# Reading an antibody interface with a GIY-YIG domain-containing protein

The starting design is an antibody Fv that sits on a largely helical surface of its target, a GIY-YIG domain-containing protein. All structures here are computational predictions, and every effect is calculated at the modelled interface rather than measured.

Starting design: VH: EVTLKESGPALVKPTQTLTLTCTFSGFSLTERRLGVGWIRQPPGKALEWLANINSEDKKYYNPSLKNRLTISKDTSKNQVVLTMTNMDPVDTATYYCARNELGLFDVWGQGTMVTVSS VL: DIQMTQSPSSLSASVGDRVTITCLASEDIHGVLAWYQQKPGKAPKLLIYAADYLQSGVPSRFSGSGSGTDYTLTISSLQPEDFATYYCQQFLSKLLTFGGGTKVEIK

Target: MKQAYIYILFNKPNGTLYVGVTSNLIKRIYEHKNKVADGFTKKYGVDKLGYYEIFDDIENAILRDKQLKGGSRAKKLELIINSNPNWRDLYEDLV

The two are predicted to dock like this:
Amino acid sequence: MKQAYIYILFNKPNGTLYVGVTSNLIKRIYEHKNKVADGFTKKYGVDKLGYYEIFDDIENAILRDKQLKGGSRAKKLELIINSNPNWRDLYEDLV
Amino acid sequence: EVTLKESGPALVKPTQTLTLTCTFSGFSLTERRLGVGWIRQPPGKALEWLANINSEDKKYYNPSLKNRLTISKDTSKNQVVLTMTNMDPVDTATYYCARNELGLFDVWGQGTMVTVSS
Amino acid sequence: DIQMTQSPSSLSASVGDRVTITCLASEDIHGVLAWYQQKPGKAPKLLIYAADYLQSGVPSRFSGSGSGTDYTLTISSLQPEDFATYYCQQFLSKLLTFGGGTKVEIK
Repeated sequence: MKQAYIYILFNKPNGTLYVGVTSNLIKRIYEHKNKVADGFTKKYGVDKLGYYEIFDDIENAILRDKQLKGGSRAKKLELIINSNPNWRDLYEDLV
Repeated sequence: EVTLKESGPALVKPTQTLTLTCTFSGFSLTERRLGVGWIRQPPGKALEWLANINSEDKKYYNPSLKNRLTISKDTSKNQVVLTMTNMDPVDTATYYCARNELGLFDVWGQGTMVTVSS
Repeated sequence: DIQMTQSPSSLSASVGDRVTITCLASEDIHGVLAWYQQKPGKAPKLLIYAADYLQSGVPSRFSGSGSGTDYTLTISSLQPEDFATYYCQQFLSKLLTFGGGTKVEIK
């Protein structure tokens, strides 16, 4: 079964946010941390996992990604704070 | 340029405690994503991970050896120390220290051969 | 613990051959795997990280692939300096493990 994910990265609590989509969450976050994934996240040090959602297919994850990218910063912050109020790097739970 | 160098005794008697020091330059353990690990290799055999310590002083040990291993760091001296108790002839190996970045050993020391015999 | 099984344990090949080395993980490691090269009497050298990223300074004839539990290191055209032992290593877990190694001998 192939899974897909949307995720929100942050650099510090209430800091810069980045929304992405991937079929391999752990590897993708590693790539951001190793500064080989994206120029924006590299430039602003956005490499901590604040929030993610799991999907059974990539098309639904892509739709969700577009919805989040088209939404407000306040909506993204709400998603993080509701499930991750202490701004933990959730990557540490996956590895 | 990043370098690491292992130092310690070349010969240890059975039951003695081995203390190895890794002295490194070109990076500091104040950098959040960095650490140092120890790996050994018996002659003609595979690599075996021993222990890691990171910049936050989190320590991780090979479960089969954890009761015998202690890792520590002195950030001001750019040193990491591994202590291994109750040495046995089967512990004869080359011991390496290596920089760990996000789980990877990207720069290795030259290794130091430790022989355990009476 | 995540166990890594490497195959073959050794192989012989000619200069110019395509060489493939396999690493199997006991559970899904999500591409969080490295490959190292070790020449006789020398320390290991990082070749590939995160399954398929080439480390700086490593010749392009080396490549990595795979997902889930199955990973492969490929040397597209074997050179005399590639005589070495190759190790995979998972780094998904904080408790790191290496494969048993694959010795490549050049005929």

Numbering runs sequentially along each chain, not by an antibody scheme. Target Tyr30 is surrounded by heavy-chain Leu102 and light-chain Tyr49, Ala50 and Phe91, while target Ile26 lies against light-chain His30 and Leu92. The backbones of light-chain His30 and Ala50 hydrogen-bond to target Asn24 and Lys27, respectively. Light-chain Tyr53 hydrogen-bonds to target Glu31, and light-chain Asp52 and Lys94 form salt bridges with target Lys27 and Glu92. Heavy-chain Arg32 and Arg33 lie near target Lys48 and Lys35.

Each candidate is compared with the template, the best design up to that point.

## Heavy-chain Leu104→Val

What does Leu104→Val do in CDR-H3? The predicted effect is positive, and the candidate becomes the template. Both leucine and the shorter valine only graze target Tyr30, so the contacts do not explain the gain.

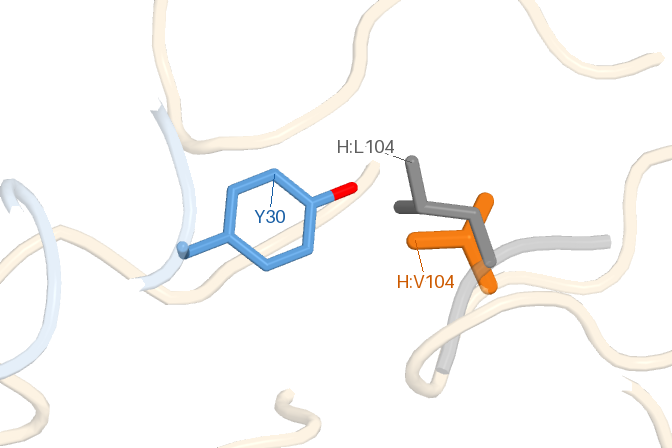
Heavy-chain Leu104→Val beside target Tyr30, with the old side chain in gray, the new one in orange and the target in blue. The close-ups each come from a single predicted structure, whose polar contacts are dashed; the text follows the consensus of the predictions, so the two can differ.

## Heavy-chain Arg33→Tyr

How does the complex respond to Arg33→Tyr in CDR-H1? Computed binding goes up, and the edit is carried forward. Arginine hydrogen-bonds to the backbone of target Lys33 but holds a positive charge near target Lys35. Tyrosine both hydrogen-bonds to and rests against target Lys33 and Asp47. A neutral ring with a polar tip probably suits this charged patch by adding contact while removing repulsion.

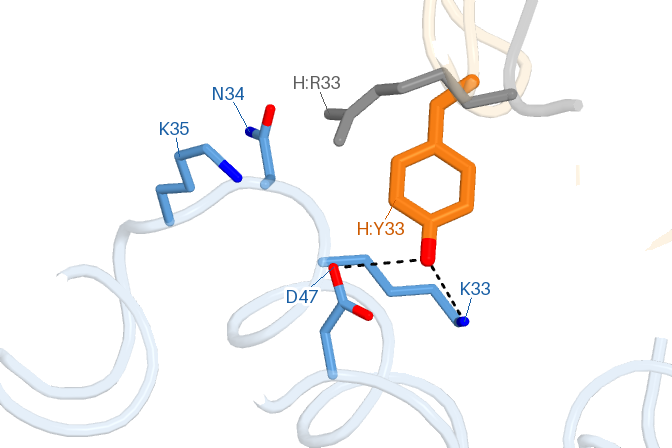
Heavy-chain Arg33→Tyr with target Lys33, Asn34, Lys35 and Asp47.

## Light-chain Val32→Leu

What follows from Val32→Leu in CDR-L1? The edit is predicted to stabilize the complex and joins the template. Valine scarcely reaches target Ile26, whereas leucine settles against both Ile26 and Lys27. The extra length likely fills space beside the isoleucine and the nonpolar stem of the lysine.

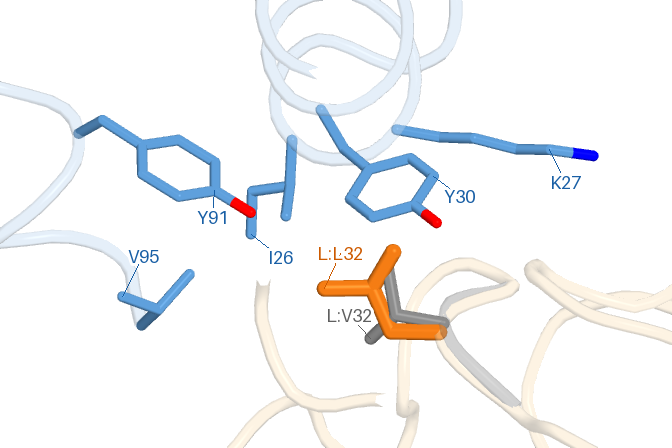
Light-chain Val32→Leu with target Ile26, Lys27, Tyr30, Tyr91 and Val95.

## Light-chain Lys94→Glu

How does the charge reversal Lys94→Glu fare in CDR-L3? It is inferior by the score, so the template keeps lysine. The salt bridge to target Glu92 disappears, and glutamate finds no lasting partner. An acidic neighbor appears to favor a positive charge here.

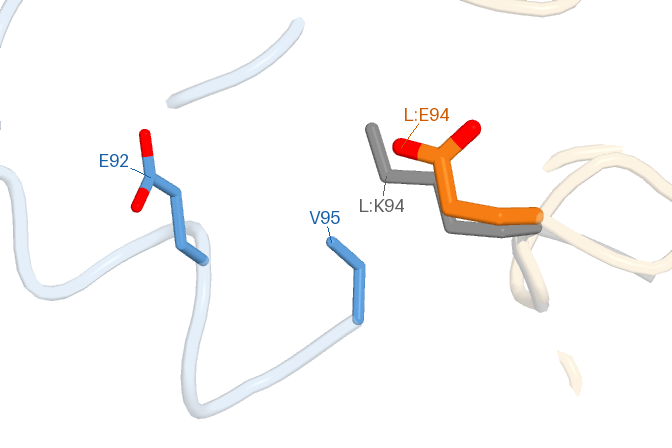
Light-chain Lys94→Glu with target Glu92 and Val95.

## Heavy-chain Arg32→Thr

What is the effect of Arg32→Thr in CDR-H1? It is predicted to be harmless but brings no gain, and arginine stays. In the current template, arginine forms a salt bridge with target Asp47 while lying near the positive charge of target Lys48. Threonine engages neither, so losing attraction and repulsion together may roughly cancel.

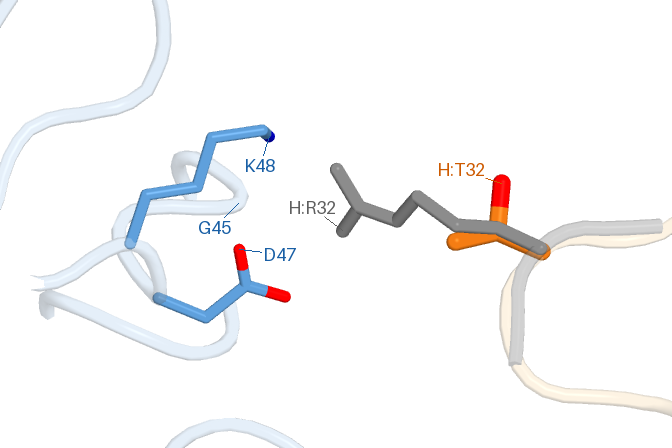
Heavy-chain Arg32→Thr with target Gly45, Asp47 and Lys48.

## Light-chain Tyr53→Asp

Where does Tyr53→Asp in CDR-L2 leave the design? Computed binding goes down sharply, and the edit is dropped. Tyrosine hydrogen-bonds to target Glu31 and lies across Glu31 and Val36, while aspartate keeps no persistent contact. Losing those interactions is the likely cost, perhaps compounded by a negative charge near the glutamate.

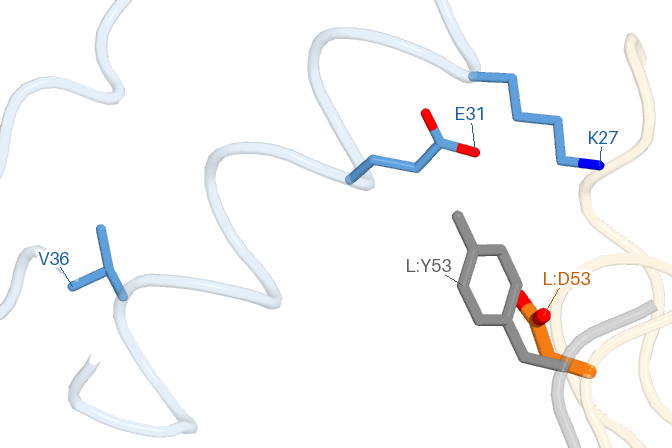
Light-chain Tyr53→Asp with target Lys27, Glu31 and Val36.

## Light-chain Ala50→Met

What happens when Ala50→Met lengthens a CDR-L2 side chain? The predicted effect is strongly negative, so alanine remains. Methionine still meets target Tyr30, but the backbone hydrogen bond to target Lys27 is gone. Light-chain His30 also loses its bond to target Asn24, and light-chain Tyr49 leaves target Tyr30, although heavy-chain Leu102 gains a backbone hydrogen bond to that tyrosine. Such scattered changes suggest that the added bulk shifts how the antibody sits.

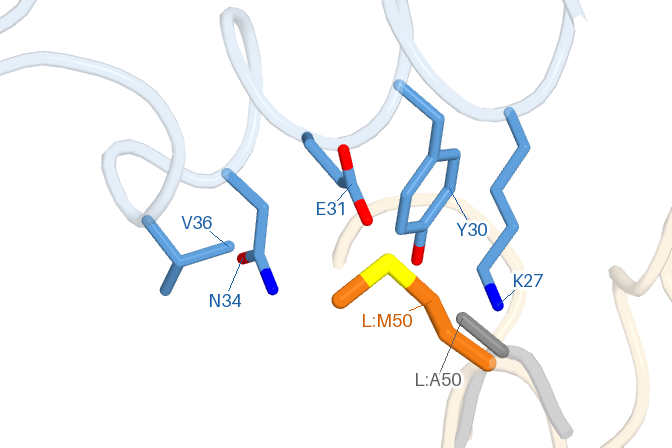
Light-chain Ala50→Met with target Lys27, Tyr30, Glu31, Asn34 and Val36.

## Heavy-chain Tyr33→Arg

How does Tyr33→Arg, restoring the original CDR-H1 residue, compare in the present template? It is predicted to be harmful, and tyrosine is retained. Arginine trades the contacts with target Lys33 and Asp47 for a hydrogen bond to target Asn34, and again lies near target Lys35. Heavy-chain Arg32 also loses its salt bridge to target Asp47, hinting that tyrosine helps position its neighbor.

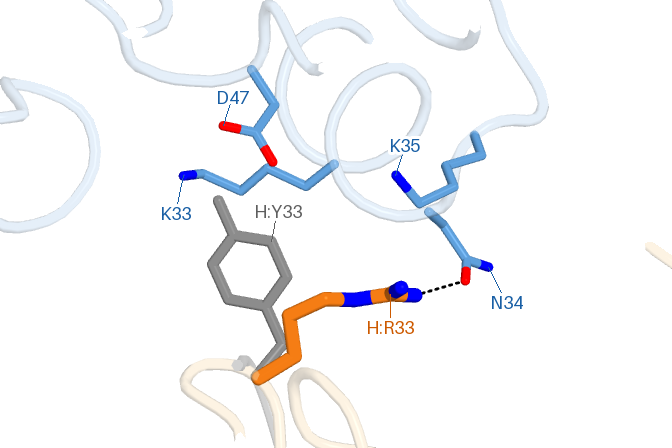
Heavy-chain Tyr33→Arg with target Lys33, Asn34, Lys35 and Asp47.

## Light-chain Leu92→Trp

What does Leu92→Trp bring to CDR-L3? The candidate is far inferior by the score and is set aside. In the template, leucine nestles against target Ile26 and Val95. Tryptophan touches these and target Leu94 too, so the contacts alone do not account for the drop. Its large, rigid ring may fit this hydrophobic patch poorly despite reaching more of it.

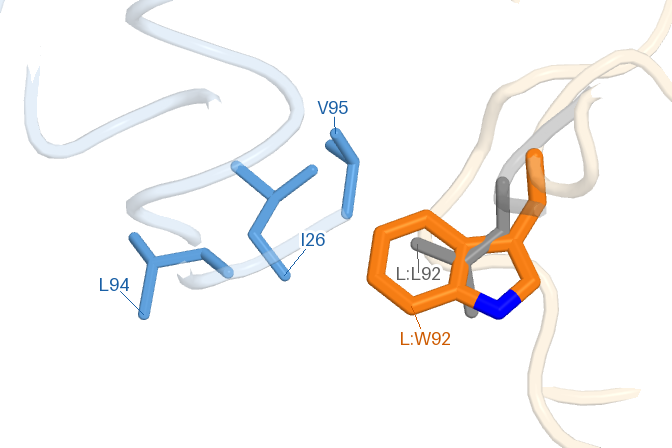
Light-chain Leu92→Trp with target Ile26, Leu94 and Val95.

## Heavy-chain Leu102→Arg

How does Leu102→Arg play out in CDR-H3? It is predicted to destabilize the complex, leaving the template unchanged. Leucine lies against target Tyr30, Lys33 and Asn34. Arginine gives up Asn34 and adds a hydrogen bond to the Lys33 backbone. Nearby, heavy-chain Tyr33 loses its hydrogen bond to target Lys33, and heavy-chain Arg32 parts from target Asp47 and Lys48. The long, charged side chain seems to disturb more than it contributes.

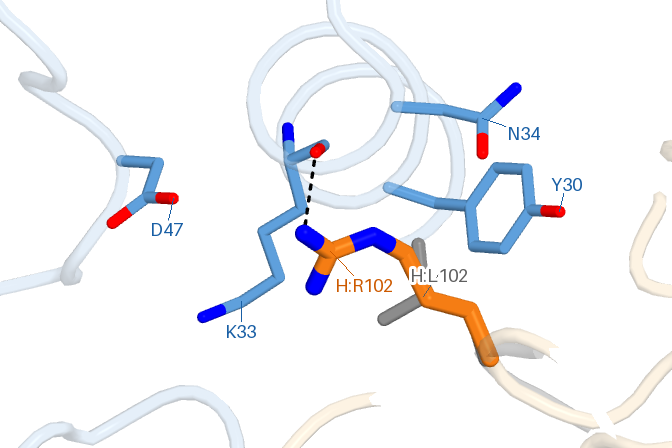
Heavy-chain Leu102→Arg with target Tyr30, Lys33, Asn34 and Asp47.

## Light-chain Leu95→Val

What comes of Leu95→Val in CDR-L3? Computed binding stays about level, and the template keeps leucine. Neither side chain holds a consistent contact with the target, which fits the neutral result.

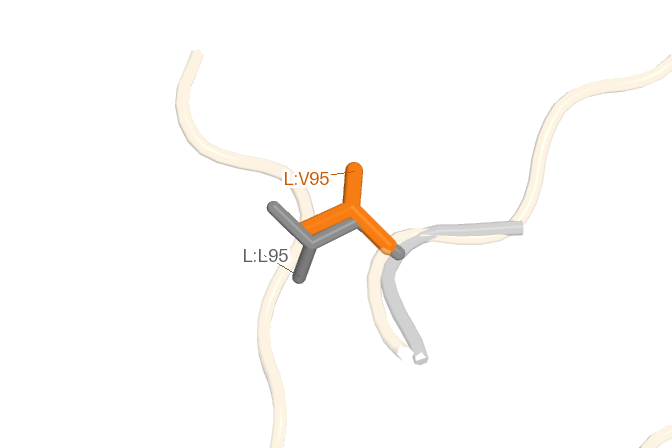
Light-chain Leu95→Val, with no target residue near enough to be drawn.

## Light-chain His30→Leu

How does a candidate with His30→Leu in CDR-L1 rank? It is inferior by the score, so histidine stays. Both residues lean on target Ile26 and hydrogen-bond through their backbone to target Asn24. The contacts leave the preference unexplained.

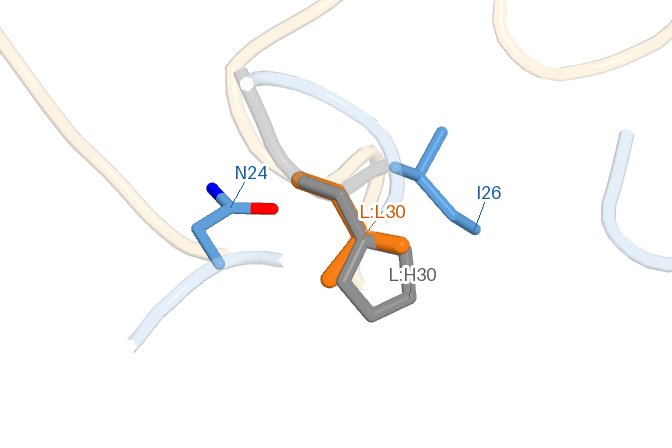
Light-chain His30→Leu with target Asn24 and Ile26.

## Heavy-chain Leu102→Ile

What does the isomer swap Leu102→Ile do in CDR-H3? The predicted effect is negative, and leucine is kept. Either residue touches target Tyr30, Lys33 and Asn34, so no lost partner explains the result. Isoleucine branches closer to the backbone and may fit less comfortably. Together with the arginine result, this suggests that exact shape matters here.

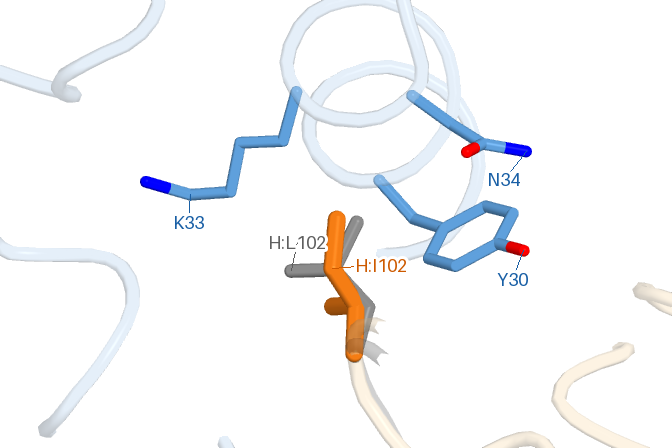
Heavy-chain Leu102→Ile with target Tyr30, Lys33 and Asn34.

## Heavy-chain Tyr33→Gly

What results from Tyr33→Gly in CDR-H1? Computed binding goes down, and the edit is not adopted. Without a side chain, the hydrogen bonding and packing with target Lys33 and Asp47 vanish. Since glycine is also uncharged, tyrosine's value probably goes beyond avoiding arginine's repulsion.

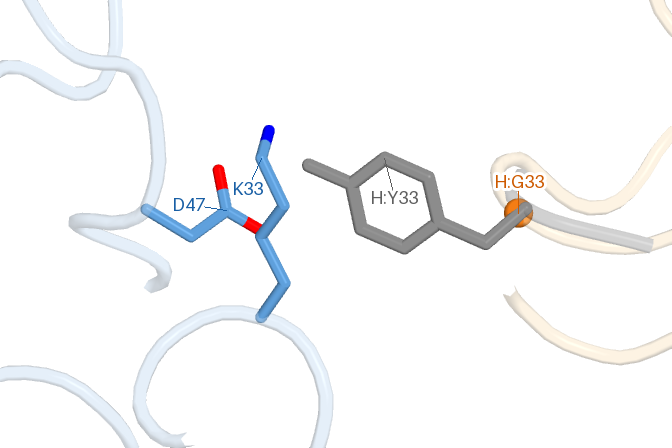
Heavy-chain Tyr33→Gly with target Lys33 and Asp47.

## Light-chain Ala50→Trp

How does an aromatic ring, introduced by Ala50→Trp, fare in CDR-L2? It is predicted to be very harmful, and alanine stays. Alanine sits against target Tyr30 with its backbone bonded to target Lys27. With tryptophan, the antibody cannot be placed reliably, so its contacts are unknown. The methionine and tryptophan results both suggest that room is scarce here.

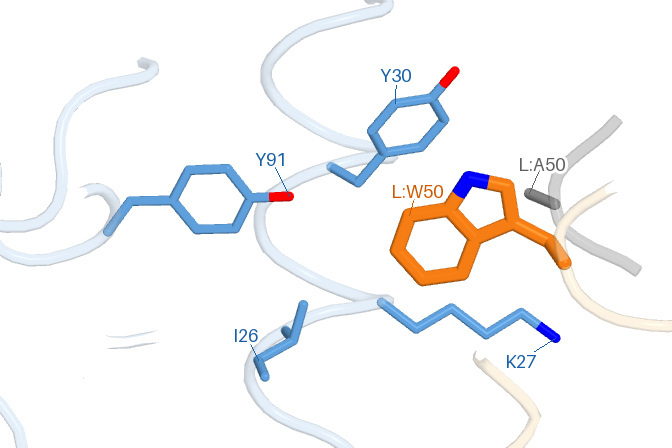
Light-chain Ala50→Trp with target Ile26, Lys27, Tyr30 and Tyr91.

## Heavy-chain Glu101→Val

What happens when Glu101→Val removes a charge from CDR-H3? The predicted effect is about neutral, and the template stands. Glutamate only brushes target Asn34, and valine brushes target Asn34 and Ala37. Heavy-chain Tyr33 gains contact with target Val36 and Ala37 while light-chain Tyr53 loses contact with Val36, changes that may offset each other.

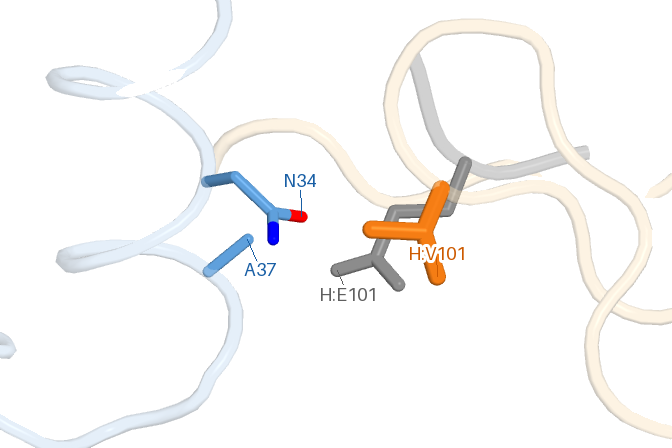
Heavy-chain Glu101→Val with target Asn34 and Ala37.

## Light-chain Gly31→Val

What does adding a side chain through Gly31→Val do in CDR-L1? It is predicted to destabilize the complex greatly, so glycine remains. Valine presses against target Lys27, which glycine hardly touches, but the backbone hydrogen bonds from light-chain His30 to target Asn24 and from light-chain Ala50 to target Lys27 are lost. Glycine's small size or backbone freedom probably permits the close approach these bonds need.

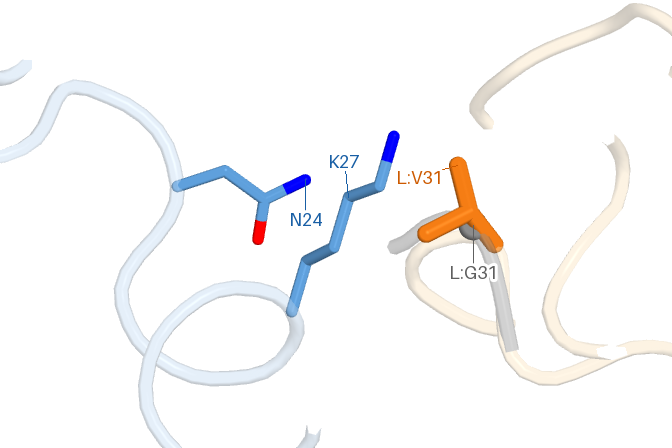
Light-chain Gly31→Val with target Asn24 and Lys27.

## Heavy-chain Leu104→Val and Arg33→Tyr with light-chain Val32→Leu

The best design of the series carries these three edits. It is far superior to the start by the score, and its interface is predicted with confidence.

Final design: VH: EVTLKESGPALVKPTQTLTLTCTFSGFSLTERYLGVGWIRQPPGKALEWLANINSEDKKYYNPSLKNRLTISKDTSKNQVVLTMTNMDPVDTATYYCARNELGVFDVWGQGTMVTVSS VL: DIQMTQSPSSLSASVGDRVTITCLASEDIHGLLAWYQQKPGKAPKLLIYAADYLQSGVPSRFSGSGSGTDYTLTISSLQPEDFATYYCQQFLSKLLTFGGGTKVEIK

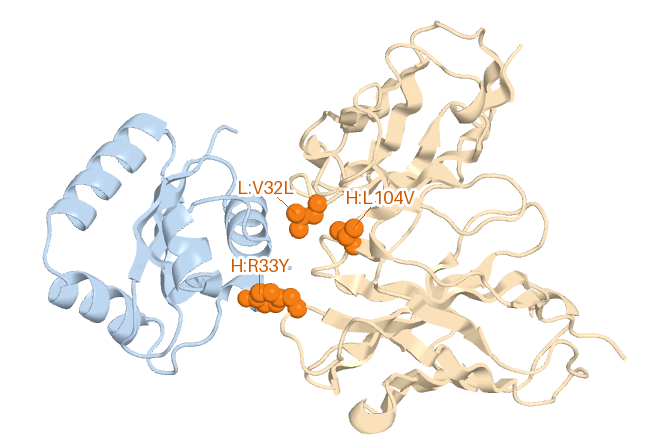
The whole final complex, with the target in pale blue, the binder in pale orange and side chains that differ from the start as orange spheres.

What does this target want from a binder? The predictions favor closely fitted hydrophobic contact around target Ile26 and Tyr30, with leucines at light-chain 32 and 92 and heavy-chain 102. Light-chain Tyr49 and Phe91 also line this area, and light-chain Asp52 pairs with target Lys27, though no candidate tests them.

Around that core, the predictions favor tyrosines that both pack and hydrogen-bond at heavy-chain 33 and light-chain 53, and lysine at light-chain 94 facing target Glu92. Light-chain His30 and heavy-chain Val104 are preferred to leucine for unclear reasons, while heavy-chain 32 and 101 and light-chain 95 tolerate the edits tried.

The predictions argue against enlarging light-chain Gly31 or Ala50, placing tryptophan at light-chain 92, putting acidic residues at light-chain 53 or 94, and using arginine at heavy-chain 33 or 102.